The target is the bacterial large ribosomal subunit protein uL24.

Target sequence: MAKAKVHVKKGDTVMVISGKSAGKKGKVLEVMPKEGRLVVEGANIAKRHTRPTQKMPQGGIVEKEAPMAGSNVMIFCPKCNAPRRINKEKVTAGGREKRIRVCNKCGEAFDK

Starting minibinder sequence: QLDYMEAFAWFLYKVFEGGPEEVKRSGREAMEAIRRERGKISKKDAYKMLKAFKMLREKNPQYKKLAEELIREVEKLLQ

Folding the sequences together gives this model.
Amino acid sequence: MAKAKVHVKKGDTVMVISGKSAGKKGKVLEVMPKEGRLVVEGANIAKRHTRPTQKMPQGGIVEKEAPMAGSNVMIFCPKCNAPRRINKEKVTAGGREKRIRVCNKCGEAFDK
Amino acid sequence: QLDYMEAFAWFLYKVFEGGPEEVKRSGREAMEAIRRERGKISKKDAYKMLKAFKMLREKNPQYKKLAEELIREVEKLLQ
Repeated sequence: MAKAKVHVKKGDTVMVISGKSAGKKGKVLEVMPKEGRLVVEGANIAKRHTRPTQKMPQGGIVEKEAPMAGSNVMIFCPKCNAPRRINKEKVTAGGREKRIRVCNKCGEAFDK
Repeated sequence: QLDYMEAFAWFLYKVFEGGPEEVKRSGREAMEAIRRERGKISKKDAYKMLKAFKMLREKNPQYKKLAEELIREVEKLLQ
């Protein structure tokens, strides 16, 4: 069936525009394309209660980035130093045409 | 010049990272972008912005007046 895609990739810098983490800027750590979700460094921190283990006999609360919807982020263009929309551009590499993601304003490539 | 969603994202970032003057400036830019592009803003985006501006008002009392202005501008989109 139709795949739920995310417009950003692991390693992109993004800005969070919705949810409790709105306003944060961070690197994409993981993308979950089937779910249309991603994990952003330093954003959407969730508390998890841990059970006692050998390494942590008392247990505790750990904080870790939880997934968020792709619609909650915009890509950050390092050349513009601003959040931007993504356009696709055809380029020829190795005799083949392919579409790469570029900044909608300055044309800086996000793929490579 | 930022479109309305870019200006919105930039404003949220400045609330998190910037000083008072940067927040006020970026907030004014967001307000003007919303006004400029009023006919292009979907209800989905309007609700997203409204929720964020209400959260700004709640969590940042120093920006309450600015947040209320932004809320009013977005509410016009939903009328």

Nothing here comes from a binding experiment: structures and outcomes alike are computed.

The binder's W10, in helix 1, rests against the target's A82 and P83. What happens in a trial of W10->N?

Result: The replacement is predicted to destabilize the complex. Asparagine only grazes A82 and P83, probably because it is too small to cover them as tryptophan does. Elsewhere, binder Y13 gains contact with target F76, but binder M5 leaves target M74, and binder E6 loses its packing and salt bridge with target R84. The starting sequence remains the working design.

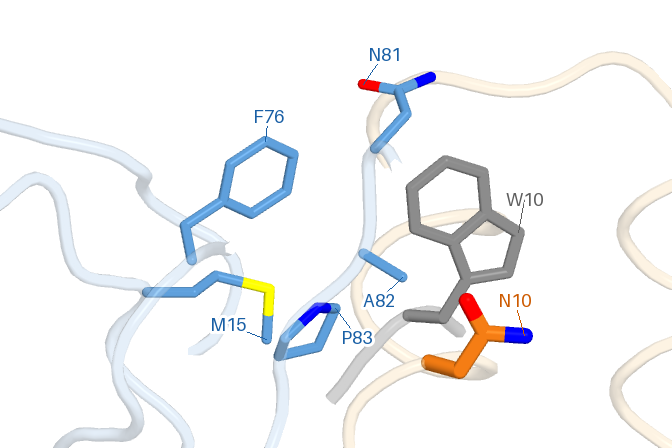
W10->N beside target M15, F76, N81, A82 and P83, with the old side chain in gray, the new one in orange and target residues in blue. Dashes in these pictures mark polar contacts in a single prediction; the text goes by what most predictions agree on, which may be fewer bonds.

On the same helix, binder F8 lies against the target's I17. How does F8->I fare, exchanging one hydrophobic side chain for another?

Result: The predicted effect is strongly negative, and F8 stays. The binder can no longer be placed on the target with confidence, so any explanation is tentative. Isoleucine is shorter and branches next to the backbone, and it may fail to reach the surface that the flat ring covers.

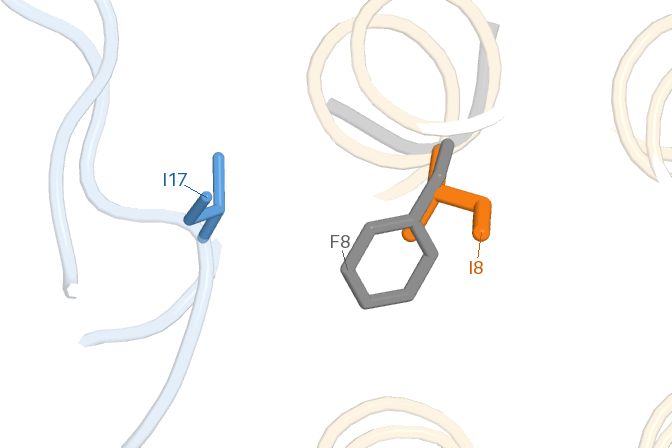
F8->I, shown with the target's I17.

Binder Y4, near the start of helix 1, only brushes the target's R85. What does a larger ring do here, in Y4->W?

Result: This is expected to reduce affinity and is not kept. Tryptophan finds no lasting contact with the target. Binder Y13 picks up target F76, while binder K48 loses target I17 and its hydrogen bond to the backbone of target S71, so the cost may be indirect.

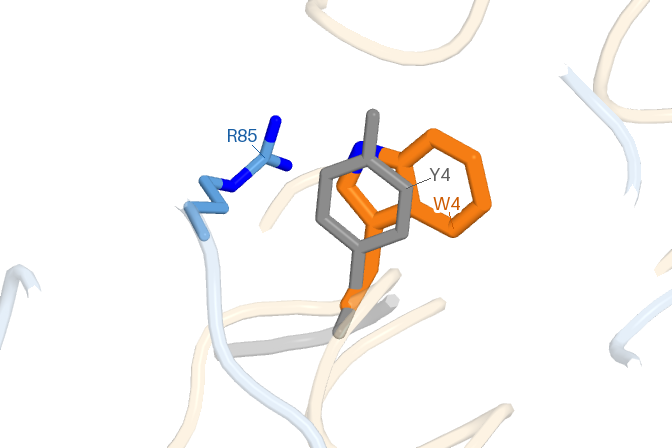
Y4->W, shown with the target's R85.

In helix 3, binder K48 lies along the target's I17 and S18 and donates a hydrogen bond to the backbone of S71. What follows from K48->R?

Result: Arginine is predicted to stabilize the complex, and it joins the working design. It keeps the contact with target I17 and forms a hydrogen bond with target S18. The charge is unchanged, so the gain plausibly comes from the longer reach and extra hydrogen-bond donors of the guanidinium group.

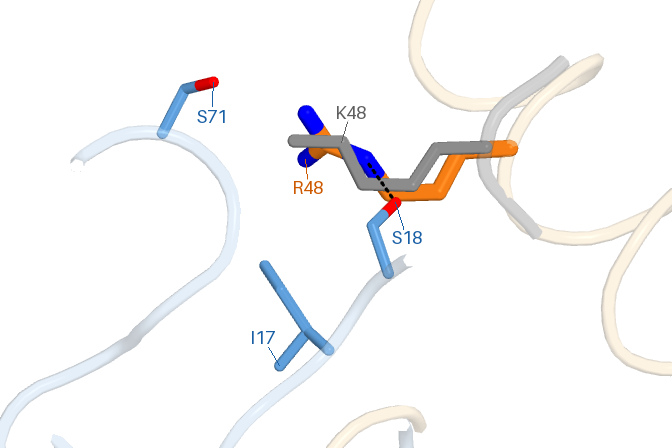
K48->R among target I17, S18 and S71.

Back in helix 1, binder E6 leans on the target's R84 and forms a salt bridge with it. How does the complex respond to E6->D, with the same charge on a shorter arm?

Result: The replacement is predicted to be very harmful and is dropped. No reliable bound arrangement emerges to show why. Aspartate may fall short of target R84, and it also favors a helix less than glutamate does.

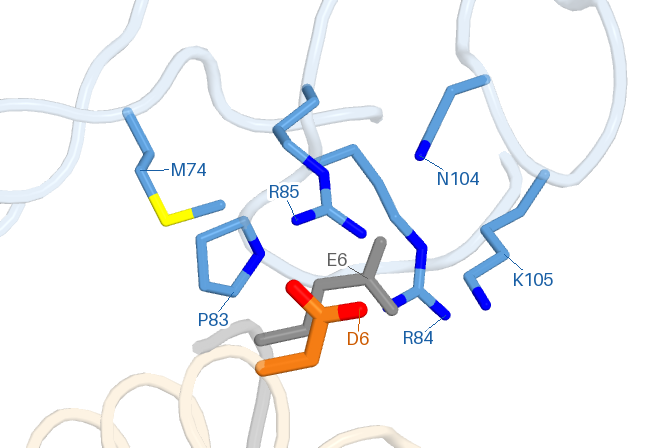
E6->D near target M74, P83, R84, R85, N104 and K105.

Binder L12, also in helix 1, sits against the target's I17. What should we expect from L12->V?

Result: A large reduction in affinity is expected, so leucine remains. Valine touches target A22 instead of I17. Binder D3, F16 and R48 gain packing against target R85, A22 and S71 respectively, but F16 leaves target K24 and R48 loses its hydrogen bond to target S18. The shorter side chain probably leaves I17 less well covered.

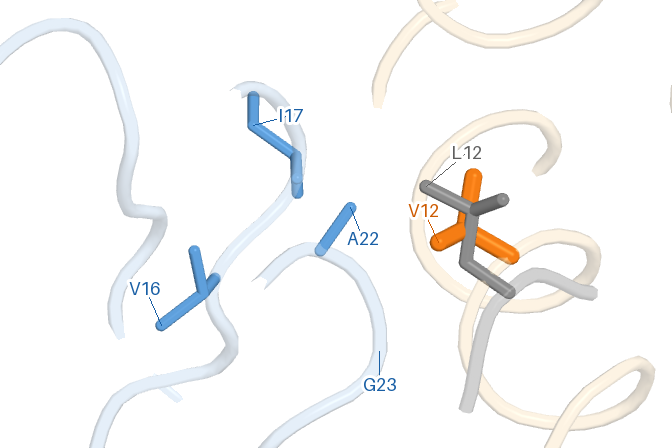
L12->V with target V16, I17, A22 and G23.

Farther along helix 1, binder F16 meets the target's G23 and K24. What comes of trading its ring for a flexible, charged chain in F16->K?

Result: The predicted effect is positive, and the working design now carries K16 along with R48. Lysine stays against target G23 and no longer touches K24. The contacts do not explain the gain, though this position may be exposed enough to suit a polar side chain.

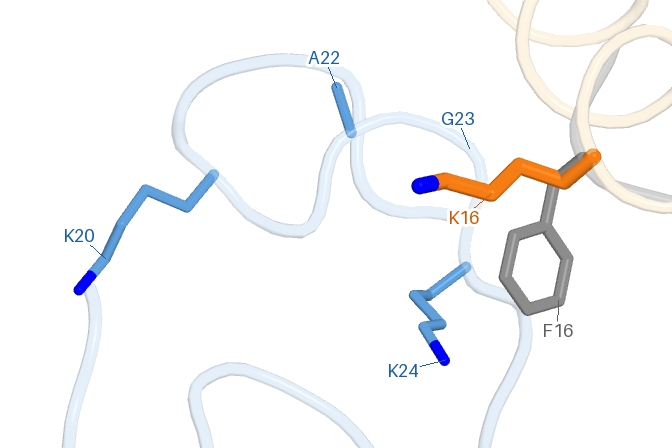
F16->K beside target K20, A22, G23 and K24.

In this working design, binder R48 contacts the target's I17 and S18 and hydrogen-bonds to the backbone of S71. What does R48->F do?

Result: Phenylalanine is predicted to be harmful, and R48 is retained. The ring still lies against target I17 and S18 but cannot donate the hydrogen bond. This suggests that the site rewards a polar tip as well as packing.

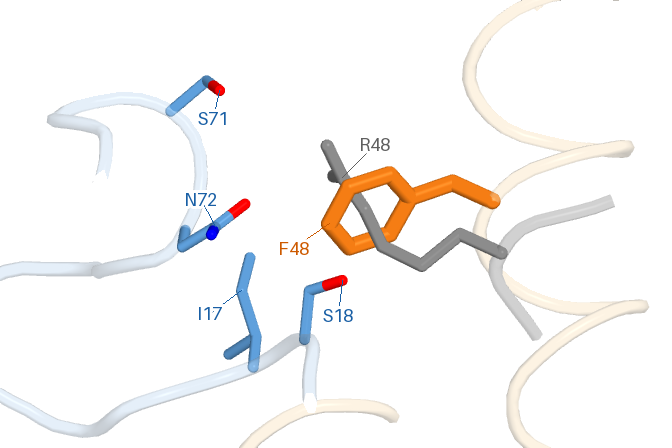
R48->F among target I17, S18, S71 and N72.

The small binder residue A9, in helix 1, faces the target's P83 and touches it. How does a trial of A9->E turn out?

Result: It is predicted to destabilize the complex severely and is discarded. The binder's placement becomes too uncertain to read contacts from. A reasonable guess is that glutamate pushes both bulk and charge into a tight, nonpolar spot.

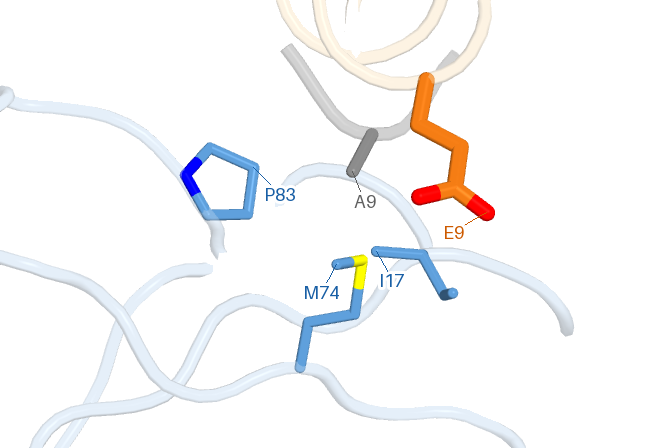
A9->E with target I17, M74 and P83.

And if binder A9, against target P83, grows while staying nonpolar, as in A9->V?

Result: The predicted effect is negative, so alanine stays. Valine reaches target M15 and I17 as well as P83, but binder L12 loses I17 and binder R48 loses its hydrogen bond to the backbone of target S71. The added bulk seems to win contacts at its neighbors' expense.

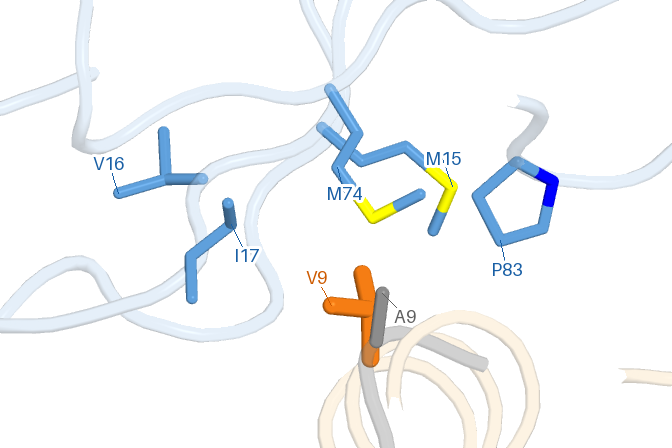
A9->V amid target M15, V16, I17, M74 and P83.

Binder Y4 still makes only glancing contact with the target's R85. With K16 and R48 in place, what does Y4->W do?

Result: Once more it is predicted to be harmful, and tyrosine is kept. Tryptophan merely skims target R85, as tyrosine does, so the contacts offer no explanation.

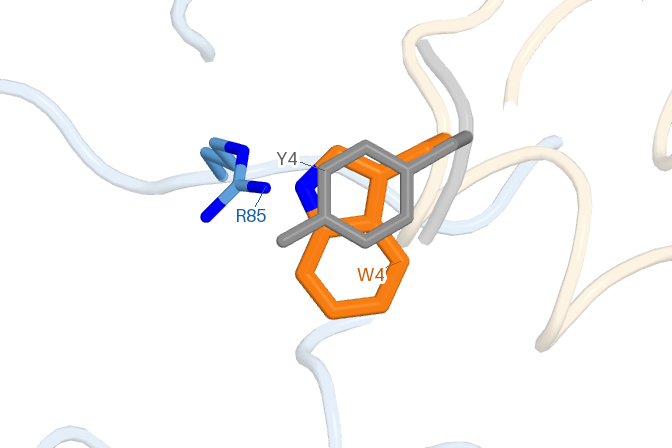
Y4->W next to target R85.

Binder D3, in the loop before helix 1, forms a salt bridge with the target's R85. What happens when D3->G removes the side chain?

Result: The replacement is expected to reduce affinity and is not adopted. Glycine has no persistent target contact. Binder E6 gives up target R84, pairing with R85 and touching M74 instead. It appears that the two target arginines are better served when each has its own acidic partner.

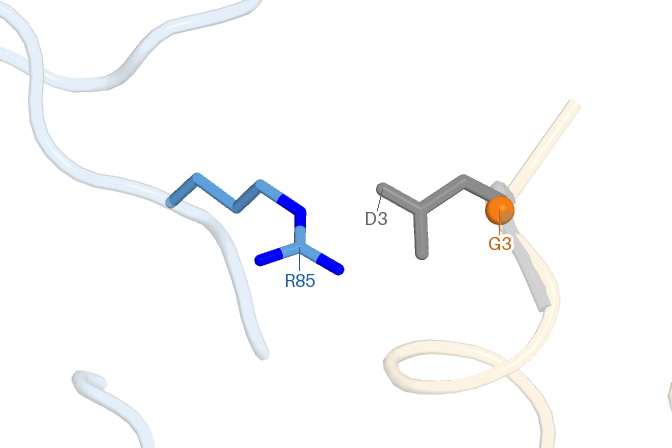
D3->G next to target R85.

Binder L12 continues to rest on the target's I17. How does L12->V fare now that K16 sits one helical turn away?

Result: Valine is predicted to destabilize the complex, though by less than in its earlier trial, and L12 stays. The contact again moves from target I17 to A22, which supports the idea that leucine's reach toward I17 matters.

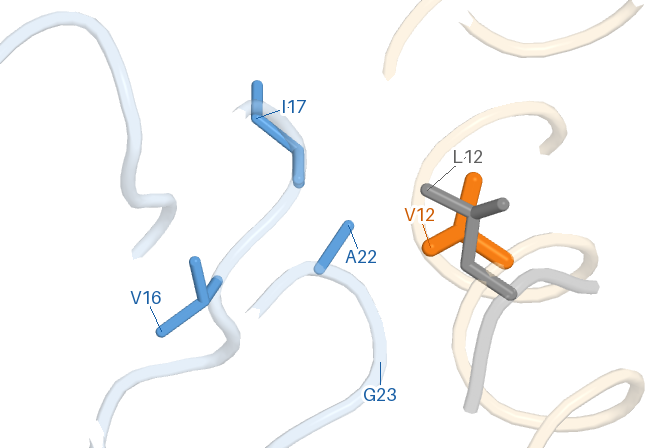
L12->V beside target V16, I17, A22 and G23.

Binder K16 touches the target's G23. What is the effect of the other long, basic side chain, K16->R?

Result: The replacement is predicted to be harmless but no real help, so the working design keeps K16. Arginine lies against target G23 and K24 and hydrogen-bonds to the backbones of target K20 and A22. It also brings its positive charge close to that of K24, and the repulsion may cancel what the new bonds offer.

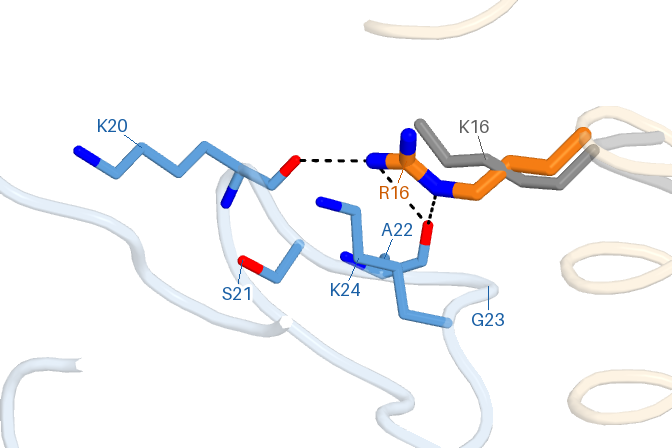
K16->R along target K20, S21, A22, G23 and K24.

Binder W10 covers the target's A82 and P83. What if it becomes a different aromatic residue, through W10->Y?

Result: The predicted effect is strongly negative, and tryptophan remains. Tyrosine touches the same target residues, while binder E6 loses target P83 and gains a hydrogen bond to the backbone of target R85. These shifts hardly account for so large an effect, but the broader indole ring may simply fit this surface more closely.

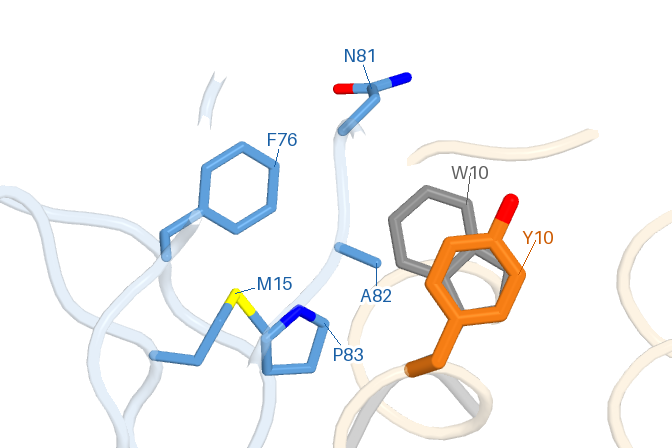
W10->Y with target M15, F76, N81, A82 and P83.

Binder Y13, in helix 1, lies across the target's M15 and K25. Where does Y13->W lead?

Result: Reduced affinity is expected, and the replacement is set aside. Tryptophan keeps target M15 and K25 and adds F76, yet binder E6 loses its contact with target P83. Accommodating the larger ring may nudge the helix out of its preferred position.

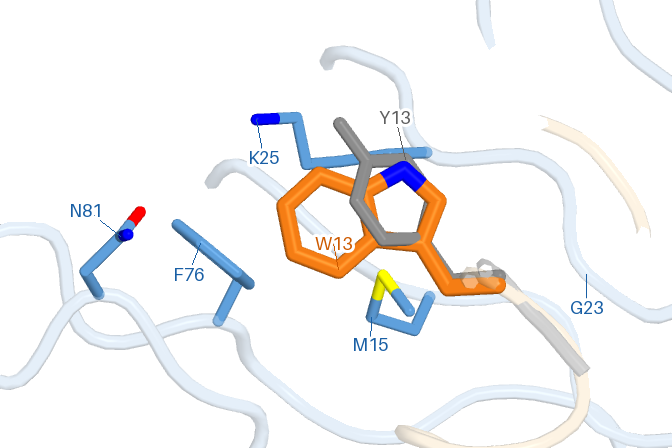
Y13->W among target M15, G23, K25, F76 and N81.

What about a smaller, polar residue where binder Y13 meets target M15 and K25, as in Y13->N?

Result: This too is predicted to be harmful, leaving Y13 in place. Asparagine holds on to target M15 and hydrogen-bonds to the backbone of target G23, but it loses K25. With both a larger and a smaller residue faring worse, tyrosine seems well sized for the site.

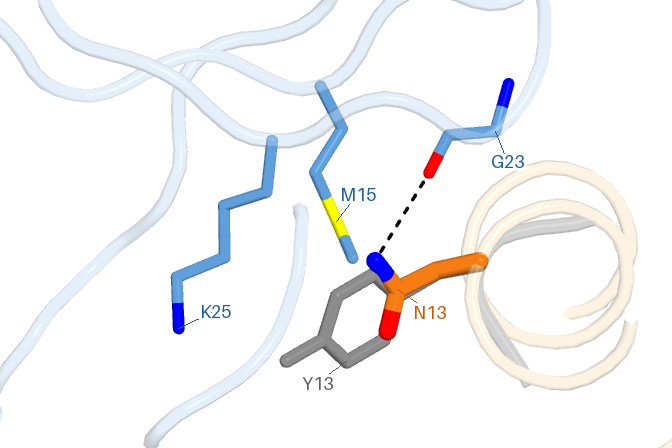
Y13->N with target M15, G23 and K25.

Binder W10 still sits on the target's A82 and P83. What does W10->N do in a working design that includes K16 and R48?

Result: It is expected to reduce affinity sharply and is not carried forward. Asparagine touches target P83 but not A82. Binder E6 loses P83, while binder Y13 gains a hydrogen bond to target K25. Every trial at this position suggests that tryptophan's large surface is hard to replace.

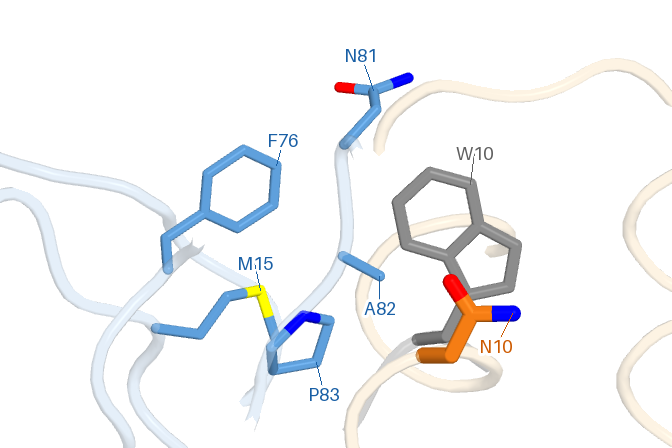
W10->N near target M15, F76, N81, A82 and P83.

Binder A9 presents its methyl group to the target's P83. How does the compact ring of A9->P compare?

Result: Proline is predicted to destabilize the complex greatly, and alanine is kept. It contacts target I17 as well as P83, while binder E6 loses P83. Proline lacks the backbone NH that helical hydrogen bonding requires, so it probably distorts the helix that carries most of the interface.

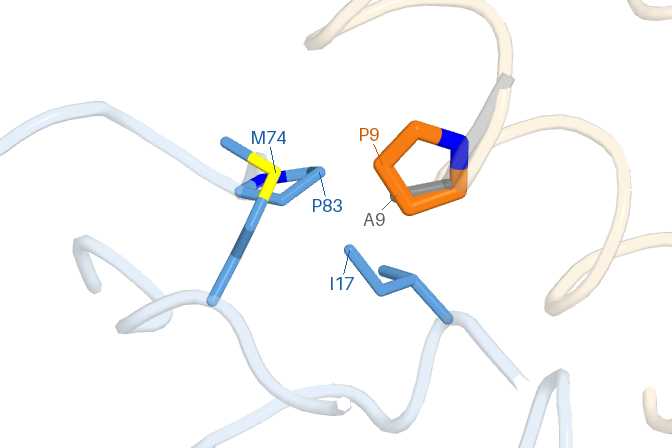
A9->P beside target I17, M74 and P83.

The best design overall is the working design with F16->K/K48->R. It is predicted to form a far more stable complex than the starting design, and its interface is modelled with confidence.

Final sequence: QLDYMEAFAWFLYKVKEGGPEEVKRSGREAMEAIRRERGKISKKDAYRMLKAFKMLREKNPQYKKLAEELIREVEKLLQ

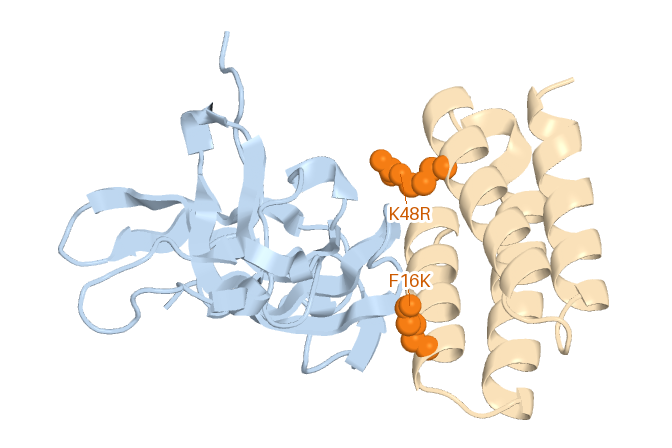
The whole final complex, with the target in pale blue, the binder in pale orange and the side chains from F16->K/K48->R as orange spheres.

What, then, does this target want from a binder? The predictions favor a helix that lays closely fitted side chains over the target's nonpolar strand residues. Binder F8 and L12 rest on target I17, M5 on target M74, W10 on target A82 and P83, and Y13 on target M15 and K25. In their midst, binder position 9 does best as a small alanine against target P83.

Around that core, the predictions favor charged side chains of suitable length. Binder D3 and E6 pair with target R85 and R84 respectively, near a backbone hydrogen bond between binder Q1 and target K105. Arginine is preferred at binder position 48, where it can both lie on target I17 and donate a hydrogen bond nearby. At binder position 16, beside target G23, lysine is preferred to phenylalanine, and arginine does about as well as lysine.

The predictions argue against shrinking binder F8, W10, L12 or Y13, removing the acid at position 3 or shortening the one at 6, putting bulk, charge or proline at position 9, and placing tryptophan at position 4 or 13. New contacts alone are a poor guide, since several replacements that add them disturb others and lower the predicted affinity.